Biochemist: The target is a histidine kinase from Alphaproteobacteria: MGGPLESELAFRAQLVIPEQLQLYDYWRRQADGKSMPSRNEIHPSGFKRLLPTISLIDVEHDPKRYRVRLAGTGLRDVYQREMTGTYLDEVQWGFNRDYWLAACYRIVDRKRPAQGIVRAPARGKEHLVQFWLRLPLSNGGKRVDMILCYDSFISTEKAIVLSELVQA

The starting minibinder is: MTEEEKEIARLTKKLAIKVMIKEVVKQGKQFMFDDDPEITYKLDENGKPTIATVDGIEFDLTQ

Computed backbone of the complex, before any changes:
């Protein structure tokens, strides 16, 4: 099947943050030819220095809900709240709530990684751009049971510089 | 997909990310995408791609 490899290379090319690339490459290696790895194939030692940028979301099924198992310190610093143990459908994310629910739904439905770019919605943080990566994990079955999340927050000024460095 | 088509897709994706970053910064737009994006092409009389559309964003490939 030629499509998954080609789309993976194109997707990887859009990861402009080096740490996103490191995490994506690790996740792909652990998947070892499968569409996604099992959670027991992901080891924190494989991305230890990235841990402040990492969050974990538990995916509950029937009904579908998304619960924060772990929120990285970088995310907590920007949103200025403890998020561990909360459900995404119960958290007021300003104008971003539907966005994050849609991101989780897309990842769980398609069983594929996703990435994106958004301005940070937190008061006093409007000058930050959030570059994010979300990577599905299973509990050994065919469904997504956890989402491995990366978030980097950089200033709008640095984001513009970054955009000019991307070569076409 | 041919090798040329793969390369065009990669370049188009890089151009899209440059535009997306600027749109986020300047207009507060929000973008999300995965590794199976919707890409369409507009072809010239010889069958060569001239415009690529990636998730609704057009890119002129003749420049």
């Amino acid at each position: 099947m030629g499509g998954p490899l080609e789309s993976e290379l194109a997707f990887r090319a859009q990861l402009v943050i080096p740490e996103q690339l490191q995490l994506y490459d690790y996740w792909r290696r652990q998947a070892d030819g499968k569409s996604m790895p099992s959670r027991n194939e992901i080891h924190p030692s494989g991305f230890k220095r990235l841990l402040p940028t990492i969050s974990l979301i538990d995916v509950e099924h029937d009904p579908k809900r998304y619960r924060v198992r772990l929120a990285g310190t970088g995310l907590r610093d920007v949103y200025q709240r403890e998020m561990t143990g909360t459900y995404l459908d119960e958290v007021q994310w300003g104008f971003n709530r539907d966005y994050w629910l849609a991101a989780c739904y897309r990842i769980v439905d398609r069983k594929r990684p996703a990435q994106g770019i958004v301005r940070a919605p937190a008061r006093g943080k409007e000058h930050l751009v959030q570059f994010w990566l979300r990577l599905p994990l299973s509990n050994g079955g065919k469904r997504v049971d956890m989402i491995l999340c990366y978030d980097s927050f950089i200033s709008t000024e640095k984001a513009i510089v970054l955009s000019e460095l991307v070569q076409a | 997909m041919t090798e040329e088509e793969k390369e065009i897709a990669r370049l188009t994706k890089k151009l899209a990310i440059k535009v997306m970053i600027k749109e986020v910064v300047k207009q507060g737009k929000q973008f999300m995408f995965d590794d199976d994006p919707e890409i369409t092409y507009k072809l010239d009389e010889n069958g060569k791609p001239t415009i690529a559309t990636v998730d609704g964003i057009e890119f002129d490939l003749t420049q």

Structural biologist: All structures and binding effects here are computed estimates, untested by experiment.

Biochemist: True or false: the binder's D36W variant binds less tightly than the starting template.

Structural biologist: True, it is predicted to bind less tightly. Loop residue D36 forms a salt bridge with target R110 and lies against R112. Tryptophan yields no reliable pose, perhaps because these arginines favor a small, acidic partner.

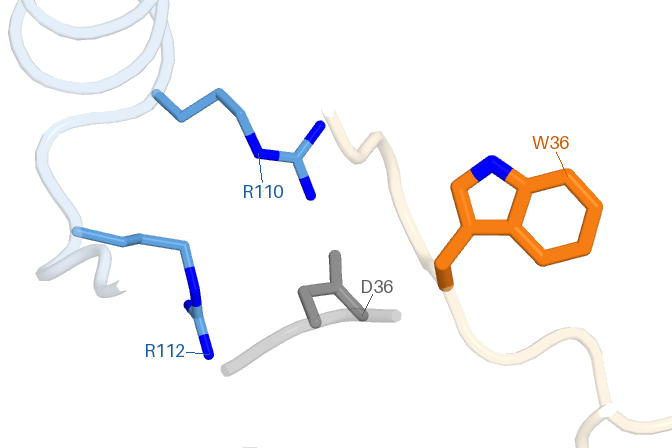
D36W overlaid on the template's pose, with the old side chain gray, the new one orange, and target R110 and R112 blue. Only one of the repeated predictions is pictured each time, with dashes for its possible hydrogen bonds; only those that persist from model to model count as bonds in the text.

Biochemist: Claim: V24A and the template bind about equally. True or false?

Structural biologist: True, as modeled. Helix residue V24 nestles against target I117, V118, R119 and V129. Alanine only grazes I117 and R119, and binder K13 and I17 lose contacts too, apparently at little cost.

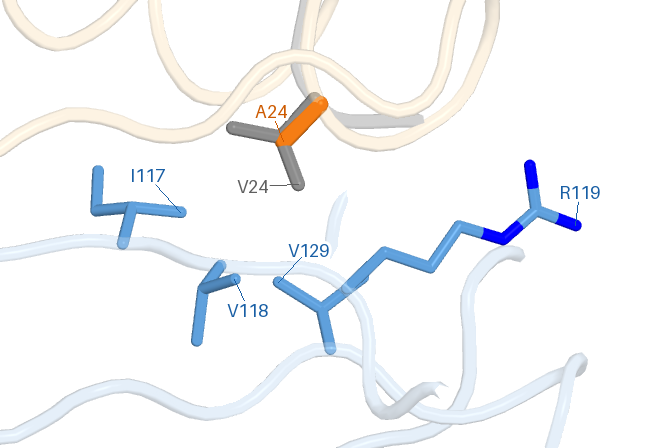
V24A with target I117, V118, R119 and V129.

Biochemist: How would you characterize the impact of V25L on the bound state?

Structural biologist: It is predicted to be destabilized. Helix residue V25 touches target T156 and I160, with a backbone hydrogen bond to R119. Leucine leaves the binder's placement uncertain, suggesting limited room.

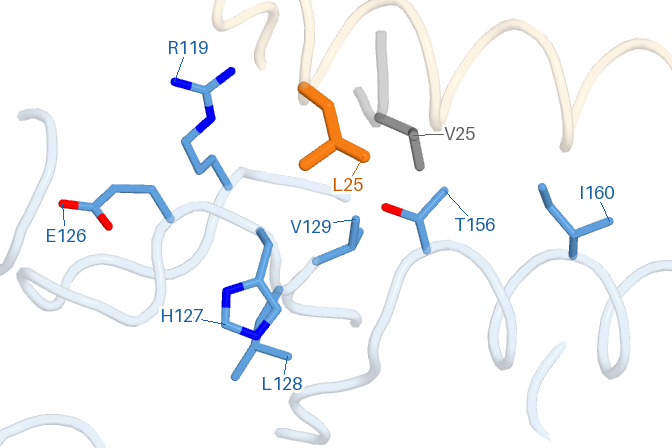
V25L with target R119, T156 and I160.

Biochemist: Does D35E bind less or more avidly than the template?

Structural biologist: More avidly, by prediction, and it becomes the template. This loop residue keeps its salt bridge to target R112, adds another to R28, and trades a hydrogen bond with S7 for ones with Y24 and the P113 backbone. Glutamate's extra methylene probably supplies the reach.

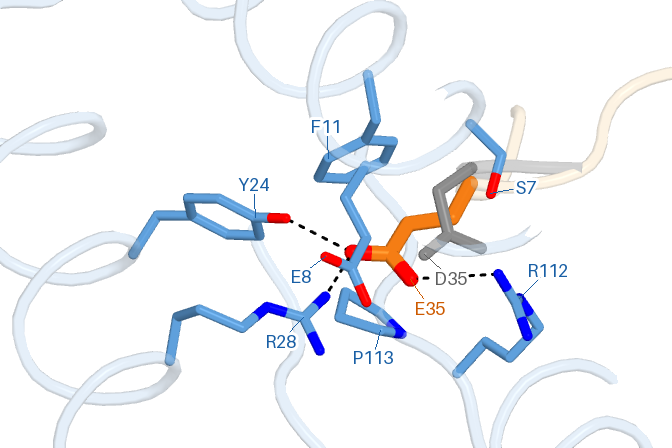
D35E with target S7, Y24, R28, R112 and P113.

Biochemist: Would one expect V25M to bind less well than the template?

Structural biologist: Yes, much weaker binding is predicted. Valine's fit against target T156 and I160 gives way to an uncertain pose. As with leucine, the longer side chain may crowd the site.

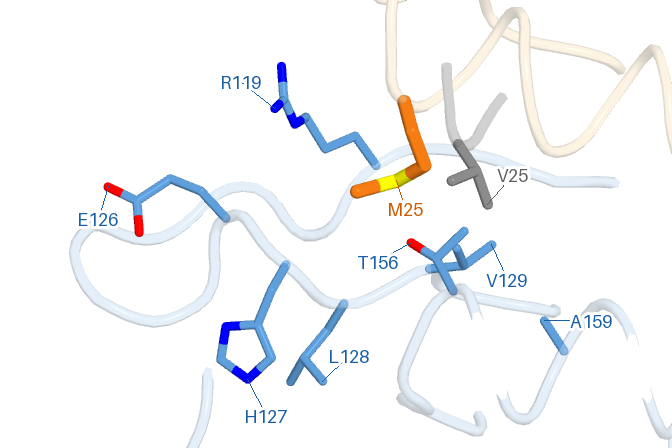
V25M with target R119, V129 and T156.

Biochemist: Explain briefly how V24L changes binding.

Structural biologist: It sharply erodes predicted binding, and no dependable complex emerges. The space valine occupies against the target's I117–R119 strand seems to accept a smaller side chain but not a larger one.

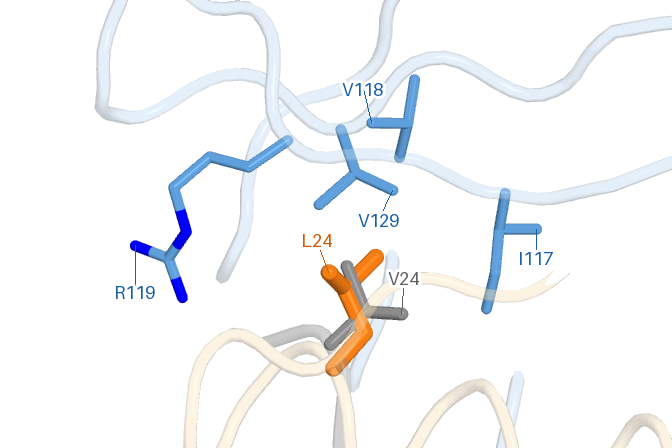
V24L with target I117, V118, R119 and V129.

Biochemist: True or false: V24D binds less tightly than the template.

Structural biologist: True, far less tightly in the prediction, with no settled pose. Although target R119 is nearby, burying a carboxylate where valine meets I117, V118 and V129 is probably costly.

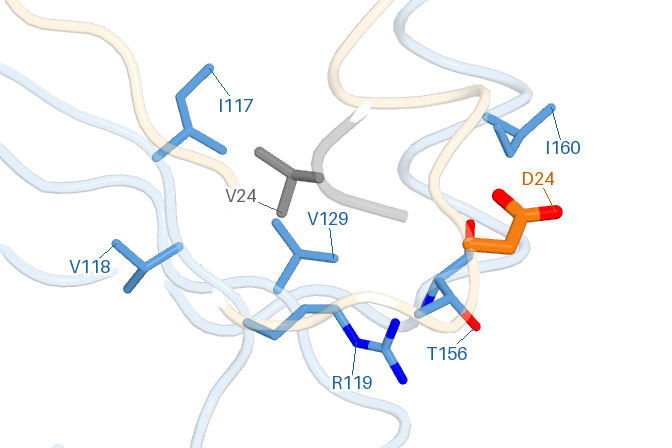
V24D overlaid on the template's pose, with target I117, V118, R119 and V129.

Biochemist: Claim: K13V and the template bind about equally. True or false?

Structural biologist: False; the variant is predicted to bind better and is carried forward. Helix residue K13 touches target A10 and Q14, with a backbone hydrogen bond to Q14. Valine rests on target A13 and Q14, a patch that may prefer a compact nonpolar group. Elsewhere, binder D36 gains target S7, while binder M32 and D34 lose some packing.

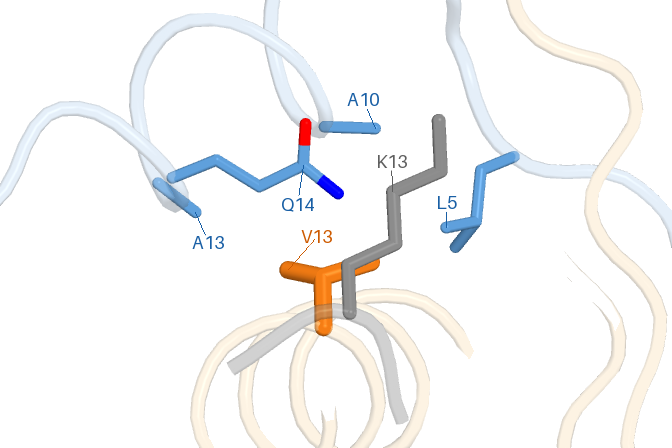
K13V with target A10, A13 and Q14.

Biochemist: What is the impact of M32S on the bound state?

Structural biologist: Its computed stability is essentially unaltered, so the template keeps methionine. Strand residue M32 meets target Y99, A103 and W132. Serine loses only A103, suggesting that bulk is dispensable here.

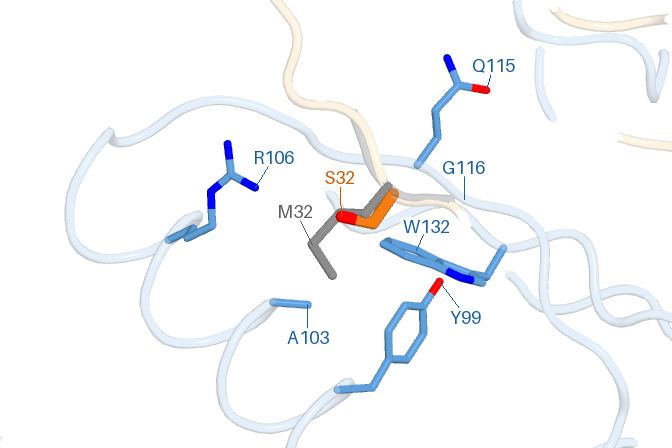
M32S with target Y99, A103 and W132.

Biochemist: Does I21T bind less or more avidly than the template?

Structural biologist: Far less avidly, by prediction. Helix residue I21 sits against target F131, A159 and S163, whereas threonine gives no convincing pose. Being smaller and polar, it probably covers this largely hydrophobic patch poorly.

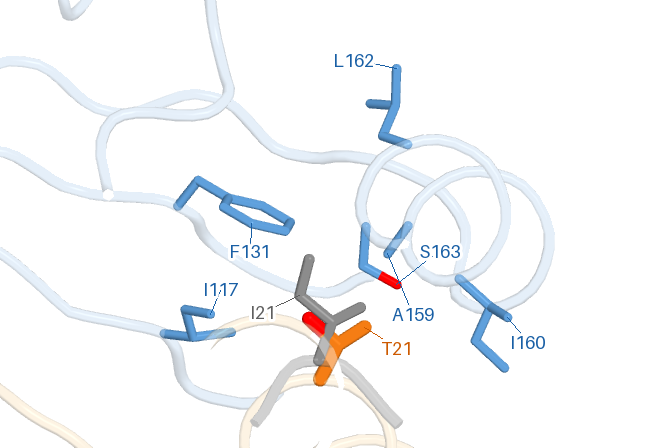
I21T with target F131, A159 and S163.

Biochemist: Would one expect K29V to bind less well than the template?

Structural biologist: Yes, it is expected to bind less well. Either loop residue merely brushes target I117 and V118. Binder E35 gains packing with target R112 and binder D36 loses target S7, but these shifts do not clearly explain the decline.

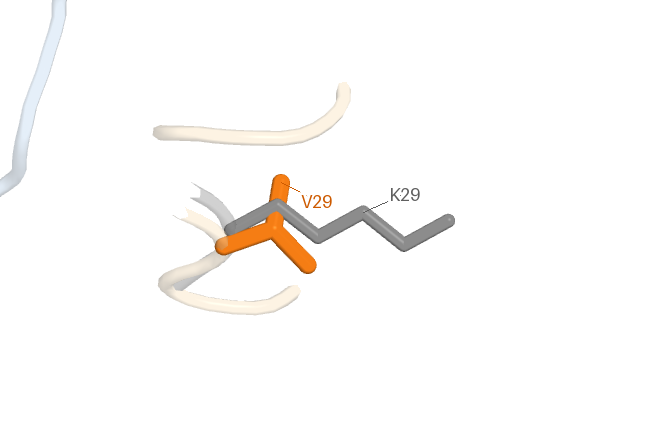
K29V, with no target residue close enough to draw.

Biochemist: How does G28Y change binding?

Structural biologist: It severely erodes predicted binding. Loop residue G28 only skims target R119, and tyrosine leaves no trustworthy pose. The loop may need glycine's backbone freedom, or lack space for a ring.

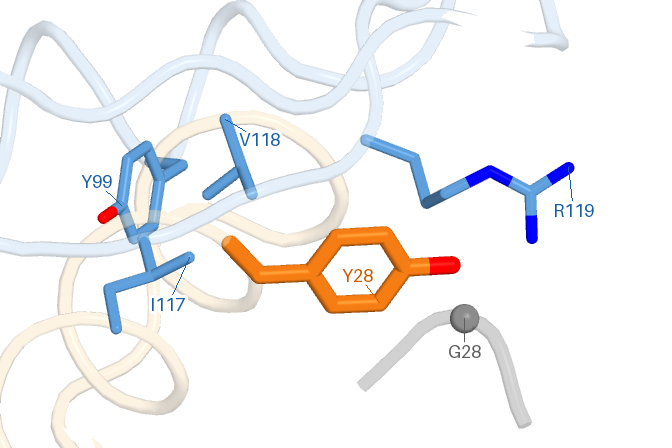
G28Y overlaid on the template's pose, with target Y99, I117, V118 and R119.

Biochemist: True or false: A9L binds less tightly than the template.

Structural biologist: False; it is predicted to bind more tightly and becomes the template. Helix residue A9 has no consistent partner, while leucine reaches the target's L9, which binder K6 now touches too. Added hydrophobic contact plausibly accounts for the gain.

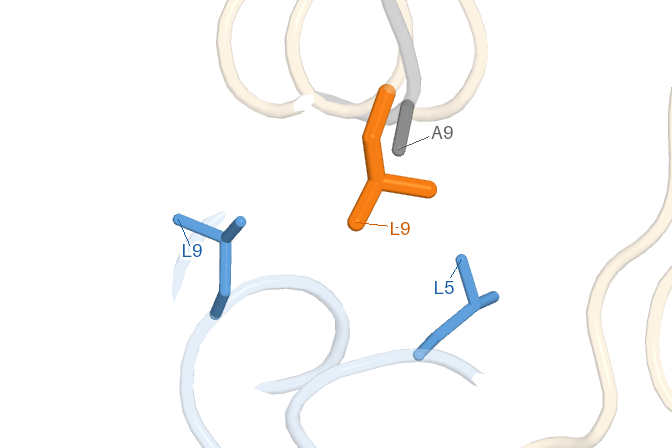
A9L with target L5 and L9.

Biochemist: Claim: F31L and the template bind about equally. True or false?

Structural biologist: False; modeled binding is worse. Both strand residues make backbone hydrogen bonds with target Y99 and I117. Binder I17 gains target I117 while binder V24 loses target V129, so the ring may help position the helix, though the contacts leave the cause unclear.

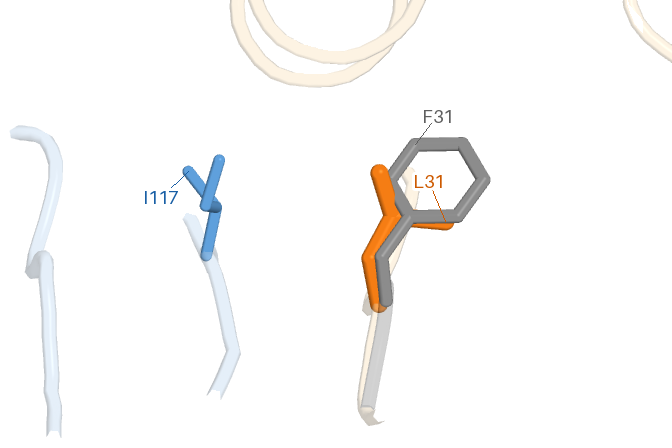
F31L with target I117.

Biochemist: How would you characterize the effect of I17M on the bound state?

Structural biologist: It is stabilized in the model, and the substitution is kept. Helix residue I17 touches target Q14 and V16; flexible methionine also reaches I117. Binder D34 gains a backbone hydrogen bond to target Q14. These gains seem to outweigh packing lost by binder V13, V24 and D34.

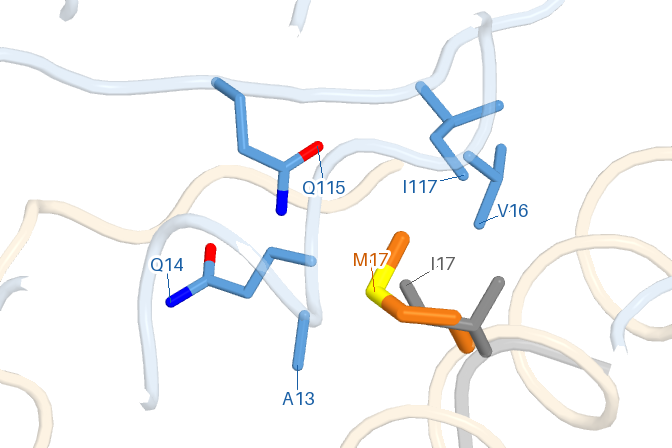
I17M with target Q14, V16 and I117.

Biochemist: Does Q30I bind less or more avidly than the template?

Structural biologist: Much less avidly, as computed. Both loop residues lie against target Y99 and V118. Despite new packing elsewhere, binder D34 loses its hydrogen bond to target Q14, and binder D55 its salt bridge to target R106. Branched isoleucine may shift the adjoining strand.

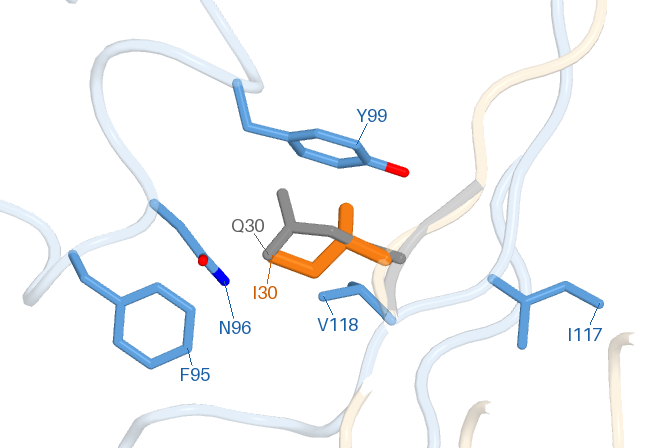
Q30I with target N96, Y99 and V118.

Biochemist: Which design is best overall?

Structural biologist: A9L+K13V+I17M+D35E, predicted to bind far better than the start, with a confidently modeled interface: MTEEEKEILRLTVKLAMKVMIKEVVKQGKQFMFDEDPEITYKLDENGKPTIATVDGIEFDLTQ

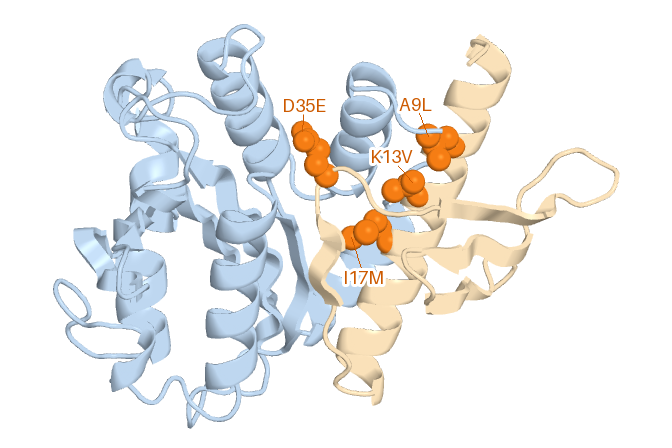
The final complex, with the target pale blue, the binder pale orange and the substituted side chains as orange spheres.

Biochemist: What does this target want from a binder?

Structural biologist: The predictions favor a helix with carefully sized nonpolar side chains: leucine at 9, valine at 13, methionine at 17 reaching target I117, isoleucine at 21 against target F131, and valines at 24 and 25. Alanine is tolerated at 24, as is serine at strand position 32.

They also favor backbone pairing of binder F31 and F33 with target I117 and Q115, followed by acidic residues at 34 to 36 facing target R28, R106, R110 and R112, with glutamate preferred at 35.

They disfavor longer side chains at binder positions 24 and 25, aspartate at 24, threonine at 21, leucine at 31 and tryptophan at 36. In the connecting loop, G28, K29 and Q30 each fare better than the more hydrophobic replacement tried.